The site considered here on the DUF2750 domain-containing protein poses a problem of mixed chemistry. Acidic side chains, spread over loops, a strand and a helical region, lie alongside aromatic and aliphatic ones. A binder must supply partners for carboxylates that water already solvates well, while also fitting the nonpolar surface among them.

The binder is a nanobody, and residues are numbered sequentially along each chain. All structures and binding outcomes described here come from computation, not experiment.

Target sequence: MELQAKEIEAMSKKGSKDRYIYCIKRIVDSEQAWVLDDDGFALCGQNGSDKEVIMLWSAREYAANCAFDDWKDYKPKALSLDYLMNEFLPDLSKEQILVGIFPVPTLCDTPVVDAKDLLRDLEHICSEYF

Starting nanobody: QVQLQESGGGLVQAGGSLRLSCAASGRTFSLYLMGWFRQAPGKEREFVAAVTYLGKNTYYADSVKGRFTISRDNAKNTVFLQMNSLKPEDTAVYYCAGASFKRSSLGPSSFAYWGKGTQVTVSS

## Step 1: positions 29 and 113

The predicted effect of changing phenylalanine 29 to leucine and tyrosine 113 to phenylalanine is detrimental. In the starting design, Phe29 of CDR1 rests against the target's Tyr83, and Tyr113 of CDR3 against its Lys94. The variant, lacking one ring and one hydroxyl, has no reliable pose, and the two losses cannot be separated.

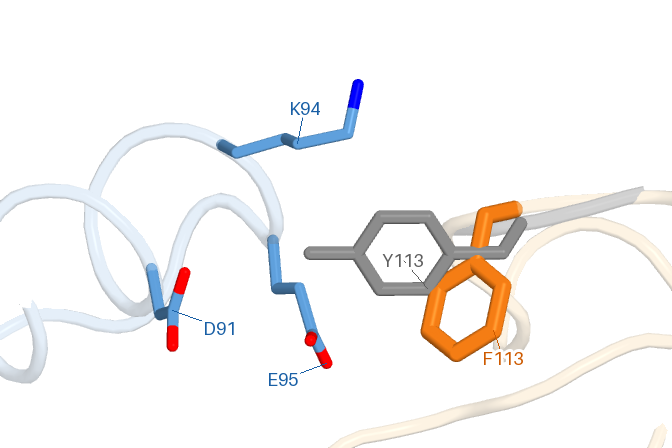
Tyrosine 113 to phenylalanine, overlaid on the earlier pose near target Asp91, Lys94 and Glu95, with the old side chain gray, the new one orange and target residues blue. The close-ups each come from a single predicted structure, whose polar contacts are dashed; the description keeps to bonds found in a majority of the models.

## Step 2: position 99

Alanine 99 to serine may render the binder less potent than the running best, according to the prediction. Ala99 in CDR3 only grazes the target's Glu95. The serine variant cannot be placed with confidence, which so marginal a contact does not explain.

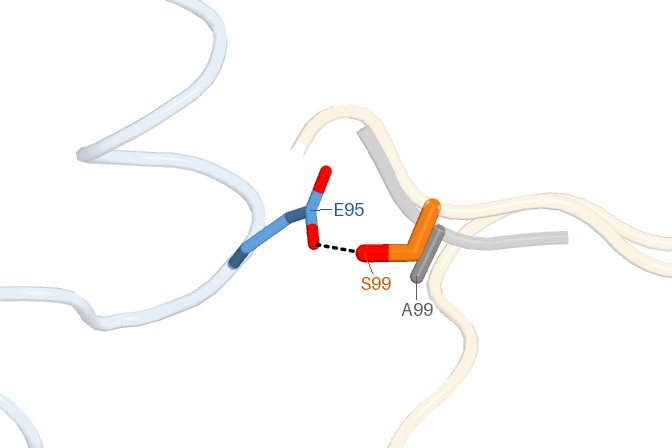
Alanine 99 to serine, beside target Glu95.

## Step 3: positions 52 and 101

Changing threonine 52 to leucine and phenylalanine 101 to leucine is expected to weaken the complex. Thr52 in CDR2 hydrogen-bonds to the target's Asp39, while Phe101 in CDR3 nestles among target Phe41, Phe88, Asp91, Leu92, Glu95 and Ile97. Leucine offers neither a hydroxyl nor a broad aromatic face. No dependable pose emerges, and either substitution could be responsible.

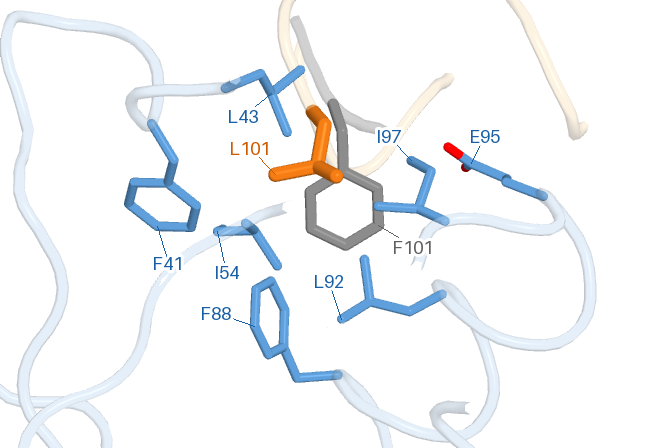
Phenylalanine 101 to leucine, among target Phe41, Phe88, Leu92 and Ile97.

## Step 4: position 57

The computed effect of asparagine 57 to histidine on binding is favorable. Asn57 in CDR2 has no steady partner, whereas histidine hydrogen-bonds to both the backbone and the side chain of the target's Asp38, probably because the imidazole reaches farther. The binder's Arg27 also gains a salt bridge to target Glu87, although its Lys102 loses a hydrogen bond to target Tyr74. His57 is carried forward.

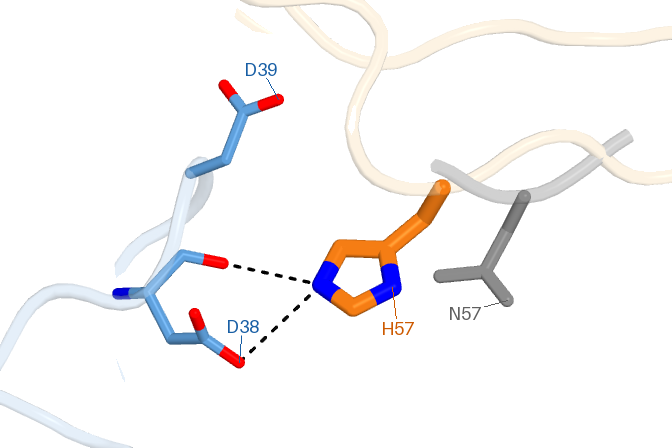
Asparagine 57 to histidine, beside target Asp38 and Asp39.

## Step 5: position 32

Tyrosine 32 to arginine is predicted to make the binder far more potent, and the variant becomes the running best. Tyr32 in CDR1 touches the target's Phe41 and hydrogen-bonds to its Lys77. Arginine keeps the first contact but replaces the second with a like charge close to that lysine. These contacts do not explain the gain, though added positive charge may suit a broadly acidic site.

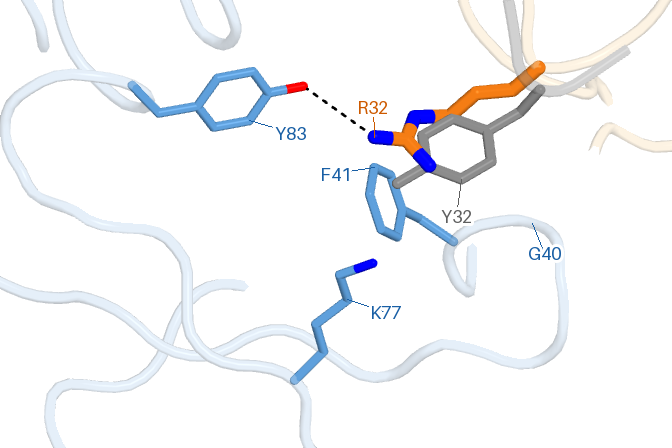
Tyrosine 32 to arginine, near target Phe41, Lys77 and Tyr83.

## Step 6: position 99

Alanine 99 to serine, now on a binder carrying Arg32 and His57, is expected to leave the complex about as strong as before. The hydroxyl turns a glancing contact with the target's Glu95 into a hydrogen bond, which perhaps only repays the cost of displacing water. The contrast with step 2 suggests that background matters. Alanine stays.

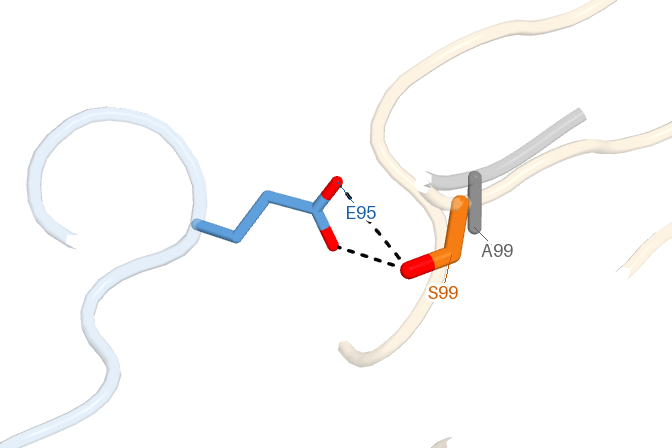
Alanine 99 to serine, with target Glu95.

## Step 7: positions 53 and 104

The modelled effect of tyrosine 53 to lysine with serine 104 to isoleucine is favorable, and both are retained. Position 53 in CDR2 keeps its backbone hydrogen bond to the target's Asp39. In CDR3, isoleucine gives up serine's side-chain bond to target Glu52, preserves the backbone bond, and lies against target Leu43, Cys44 and Glu52. The binder's Ser105 gains a backbone bond to Glu52, and its Arg32 is no longer close to target Lys77. Nonpolar burial plausibly helps, but so might the lysine's charge.

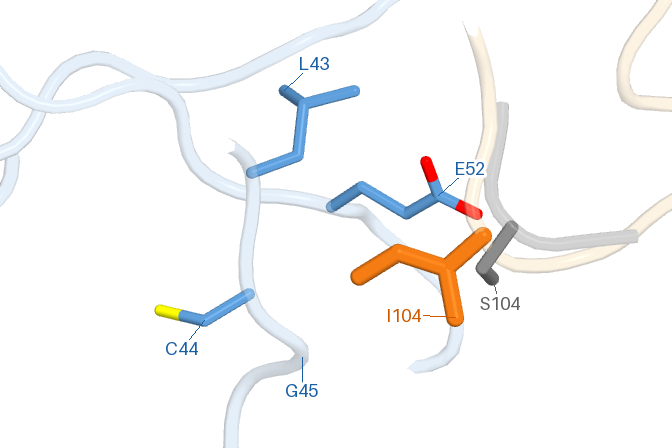
Serine 104 to isoleucine, near target Leu43, Cys44 and Glu52.

## Step 8: position 105

Serine 105 to glutamine leaves the binder about equally potent in the prediction. Both residues bond to the target's Glu52 through the backbone, so the side chain of this CDR3 position probably matters little. The running best keeps serine.

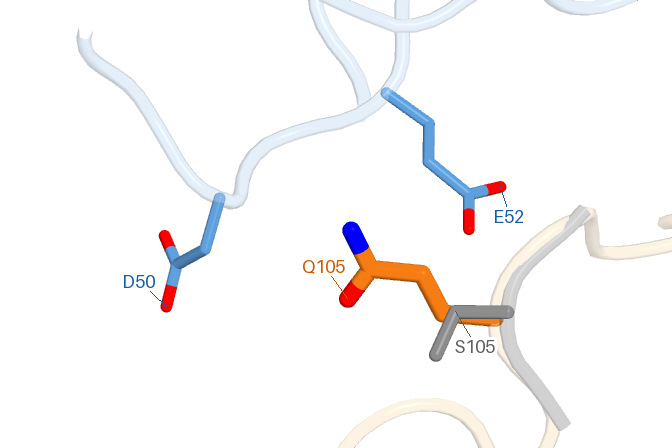
Serine 105 to glutamine, near target Asp50 and Glu52.

## Step 9: position 52

Threonine 52 to arginine is expected to weaken the complex greatly, and is discarded. Thr52 fits against the target's Asp39 and hydrogen-bonds to it; with arginine, no credible pose is found despite the complementary charge. Together with the leucine of step 3, this suggests that the position has room only for a small side chain.

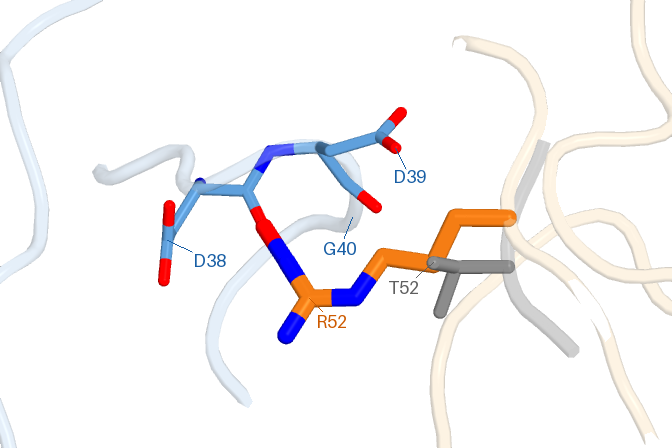
Threonine 52 to arginine, beside target Asp38, Asp39 and Gly40.

## Step 10: positions 53, 57 and 104

The predicted effect of reverting lysine 53 to tyrosine, histidine 57 to asparagine and isoleucine 104 to serine is strongly detrimental. Position 53 retains its backbone bond, but Asn57 loses the hold on the target's Asp38, and Ser104 merely brushes its Glu52, leaving its Leu43 and Cys44 behind. The binder's Arg32 and Ser105 lose hydrogen bonds to target Tyr83 and Glu52, respectively. The result supports the three existing residues as a group, and they remain.

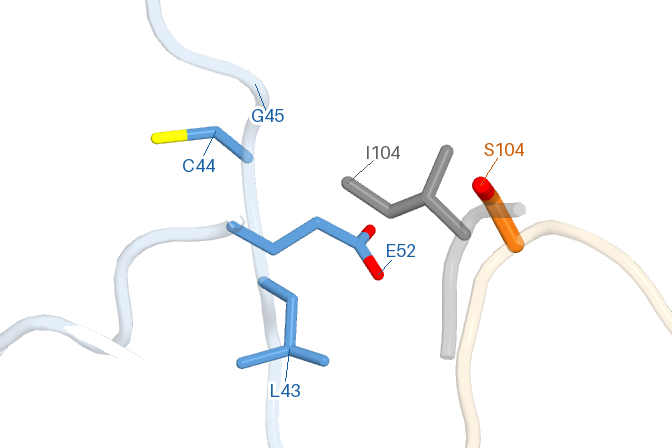
Isoleucine 104 to serine, near target Leu43, Cys44 and Glu52.

## Step 11: position 103

Arginine 103 to tyrosine may render the binder far less potent, the prediction indicates. Arg103 in CDR3 forms a salt bridge with the target's Glu52 and lies along its Ile97. Tyrosine yields no trustworthy pose, presumably because it cannot combine a charged tip with a flexible nonpolar stem. Arginine is kept.

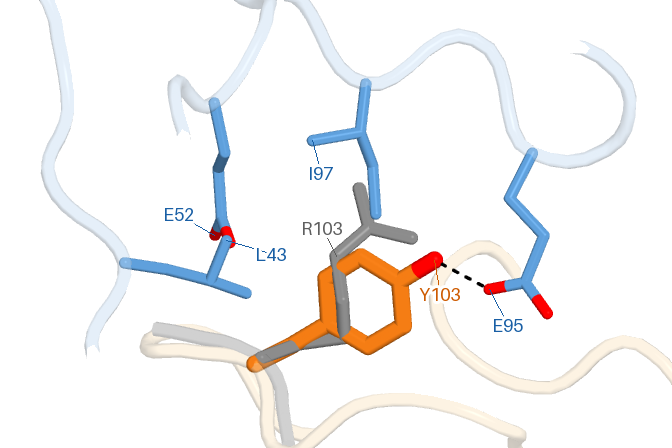
Arginine 103 to tyrosine, among target Glu52, Glu95 and Ile97.

## Step 12: position 101

Phenylalanine 101 to glutamine is expected to weaken the complex. Glutamine still meets the target's Leu92 and Ile97 and reaches its Ile54, but loses its Phe41, Phe88 and Asp91. The binder's Tyr113 also parts from target Lys94. A polar amide is probably a poor filling for this largely hydrophobic pocket, and Phe101 stays.

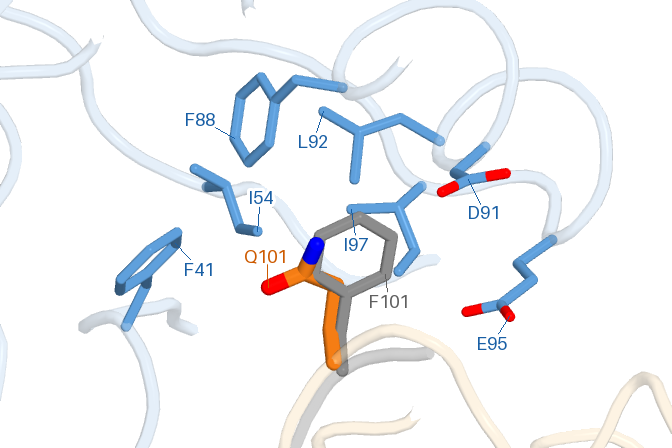
Phenylalanine 101 to glutamine, among target Phe41, Ile54, Phe88, Leu92 and Ile97.

## Step 13: positions 27 and 112

The computed effect of arginine 27 to leucine with alanine 112 to glycine is strongly detrimental. Arg27 in CDR1 bridges the target's helical Glu87 and Asp91, and Ala112 in CDR3 touches its Glu95. The variant's placement is uncertain. Lost charge pairing is a plausible cause, but glycine also removes a methyl group and may loosen the loop. Neither is adopted.

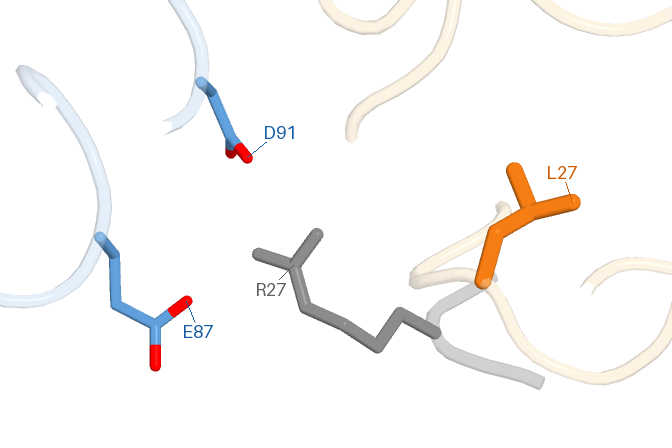
Arginine 27 to leucine, overlaid on the earlier pose near target Glu87 and Asp91.

## Step 14: positions 29, 99 and 102

Phenylalanine 29 to tyrosine, alanine 99 to serine and lysine 102 to arginine together are predicted to make the binder more potent, and all are carried forward. Phe29 only skims the target's Glu87, whereas tyrosine leans on it and forms a hydrogen bond. Ser99 bonds to target Glu95 as the neighboring Ser100 loses its side-chain bond there. Arg102 in CDR3 preserves lysine's contacts with target Gly40, Tyr74 and the Asp38 backbone, and adds a salt bridge to Asp38. Each substitution thus engages a carboxylate, but none can be credited alone.

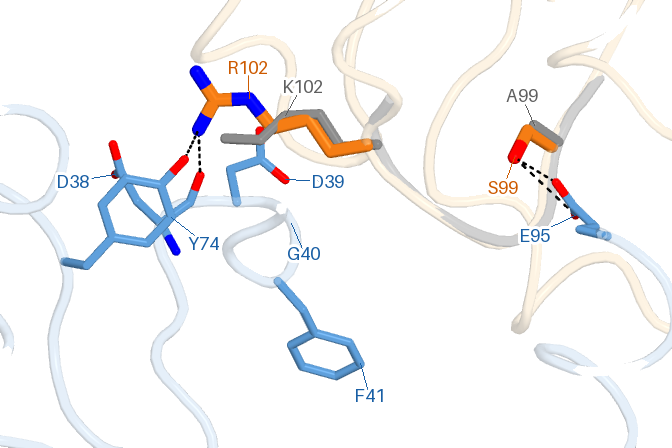
Lysine 102 to arginine and alanine 99 to serine, with target Asp38, Gly40, Tyr74 and Glu95.

## Step 15: positions 55 and 100

Changing glycine 55 to phenylalanine and serine 100 to asparagine is expected to weaken the complex greatly. Gly55 in CDR2 bonds through its backbone to the target's Asp39, while Ser100 touches target Asp91 and makes a backbone bond to Glu95. No convincing pose remains. Either larger side chain might disturb these close approaches, and both are rejected.

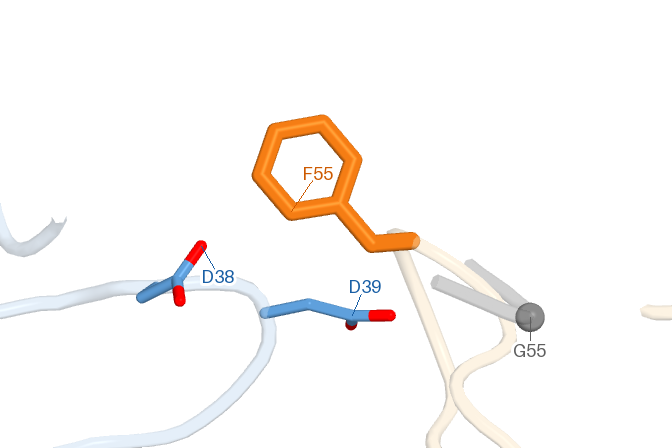
Glycine 55 to phenylalanine, overlaid on the earlier pose near target Asp38 and Asp39.

## What the target favors

The best design overall is that of step 14, which has a confidently modelled interface and is predicted to bind far better than the start. It carries Tyr29, Arg32, Lys53, His57, Ser99, Arg102 and Ile104.

Final nanobody: QVQLQESGGGLVQAGGSLRLSCAASGRTYSLRLMGWFRQAPGKEREFVAAVTKLGKHTYYADSVKGRFTISRDNAKNTVFLQMNSLKPEDTAVYYCAGSSFRRISLGPSSFAYWGKGTQVTVSS

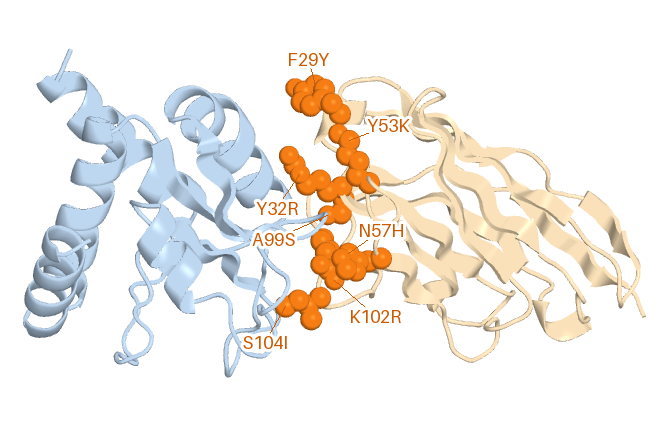
The final complex, with the target pale blue, the binder pale orange and side chains that differ from the start as orange spheres.

The predictions favor a hydrophobic core ringed by partners for carboxylates. On the binder, an aromatic residue at 101 fills the pocket formed by target Phe41, Phe88, Leu92 and Ile97, and a nonpolar one at 104 covers target Leu43 and Cys44. Arginines at 27, 102 and 103 pair with the target's Glu87 and Asp91, its Asp38, and its Glu52 and Glu95, respectively. His57, Thr52 and the CDR2 backbone hold the target's Asp38–Asp39 loop, and Tyr29 offers a hydroxyl to its Glu87. Arginine is also strongly favored at binder position 32, for reasons the contacts leave open.

The predictions argue against a long side chain at binder position 52, even a positive one, a polar amide at 101, and loss of the arginine at 103. Less certainly, since these were changed only in pairs, they discourage removing the charge at 27 or adding bulk at 55 and 100.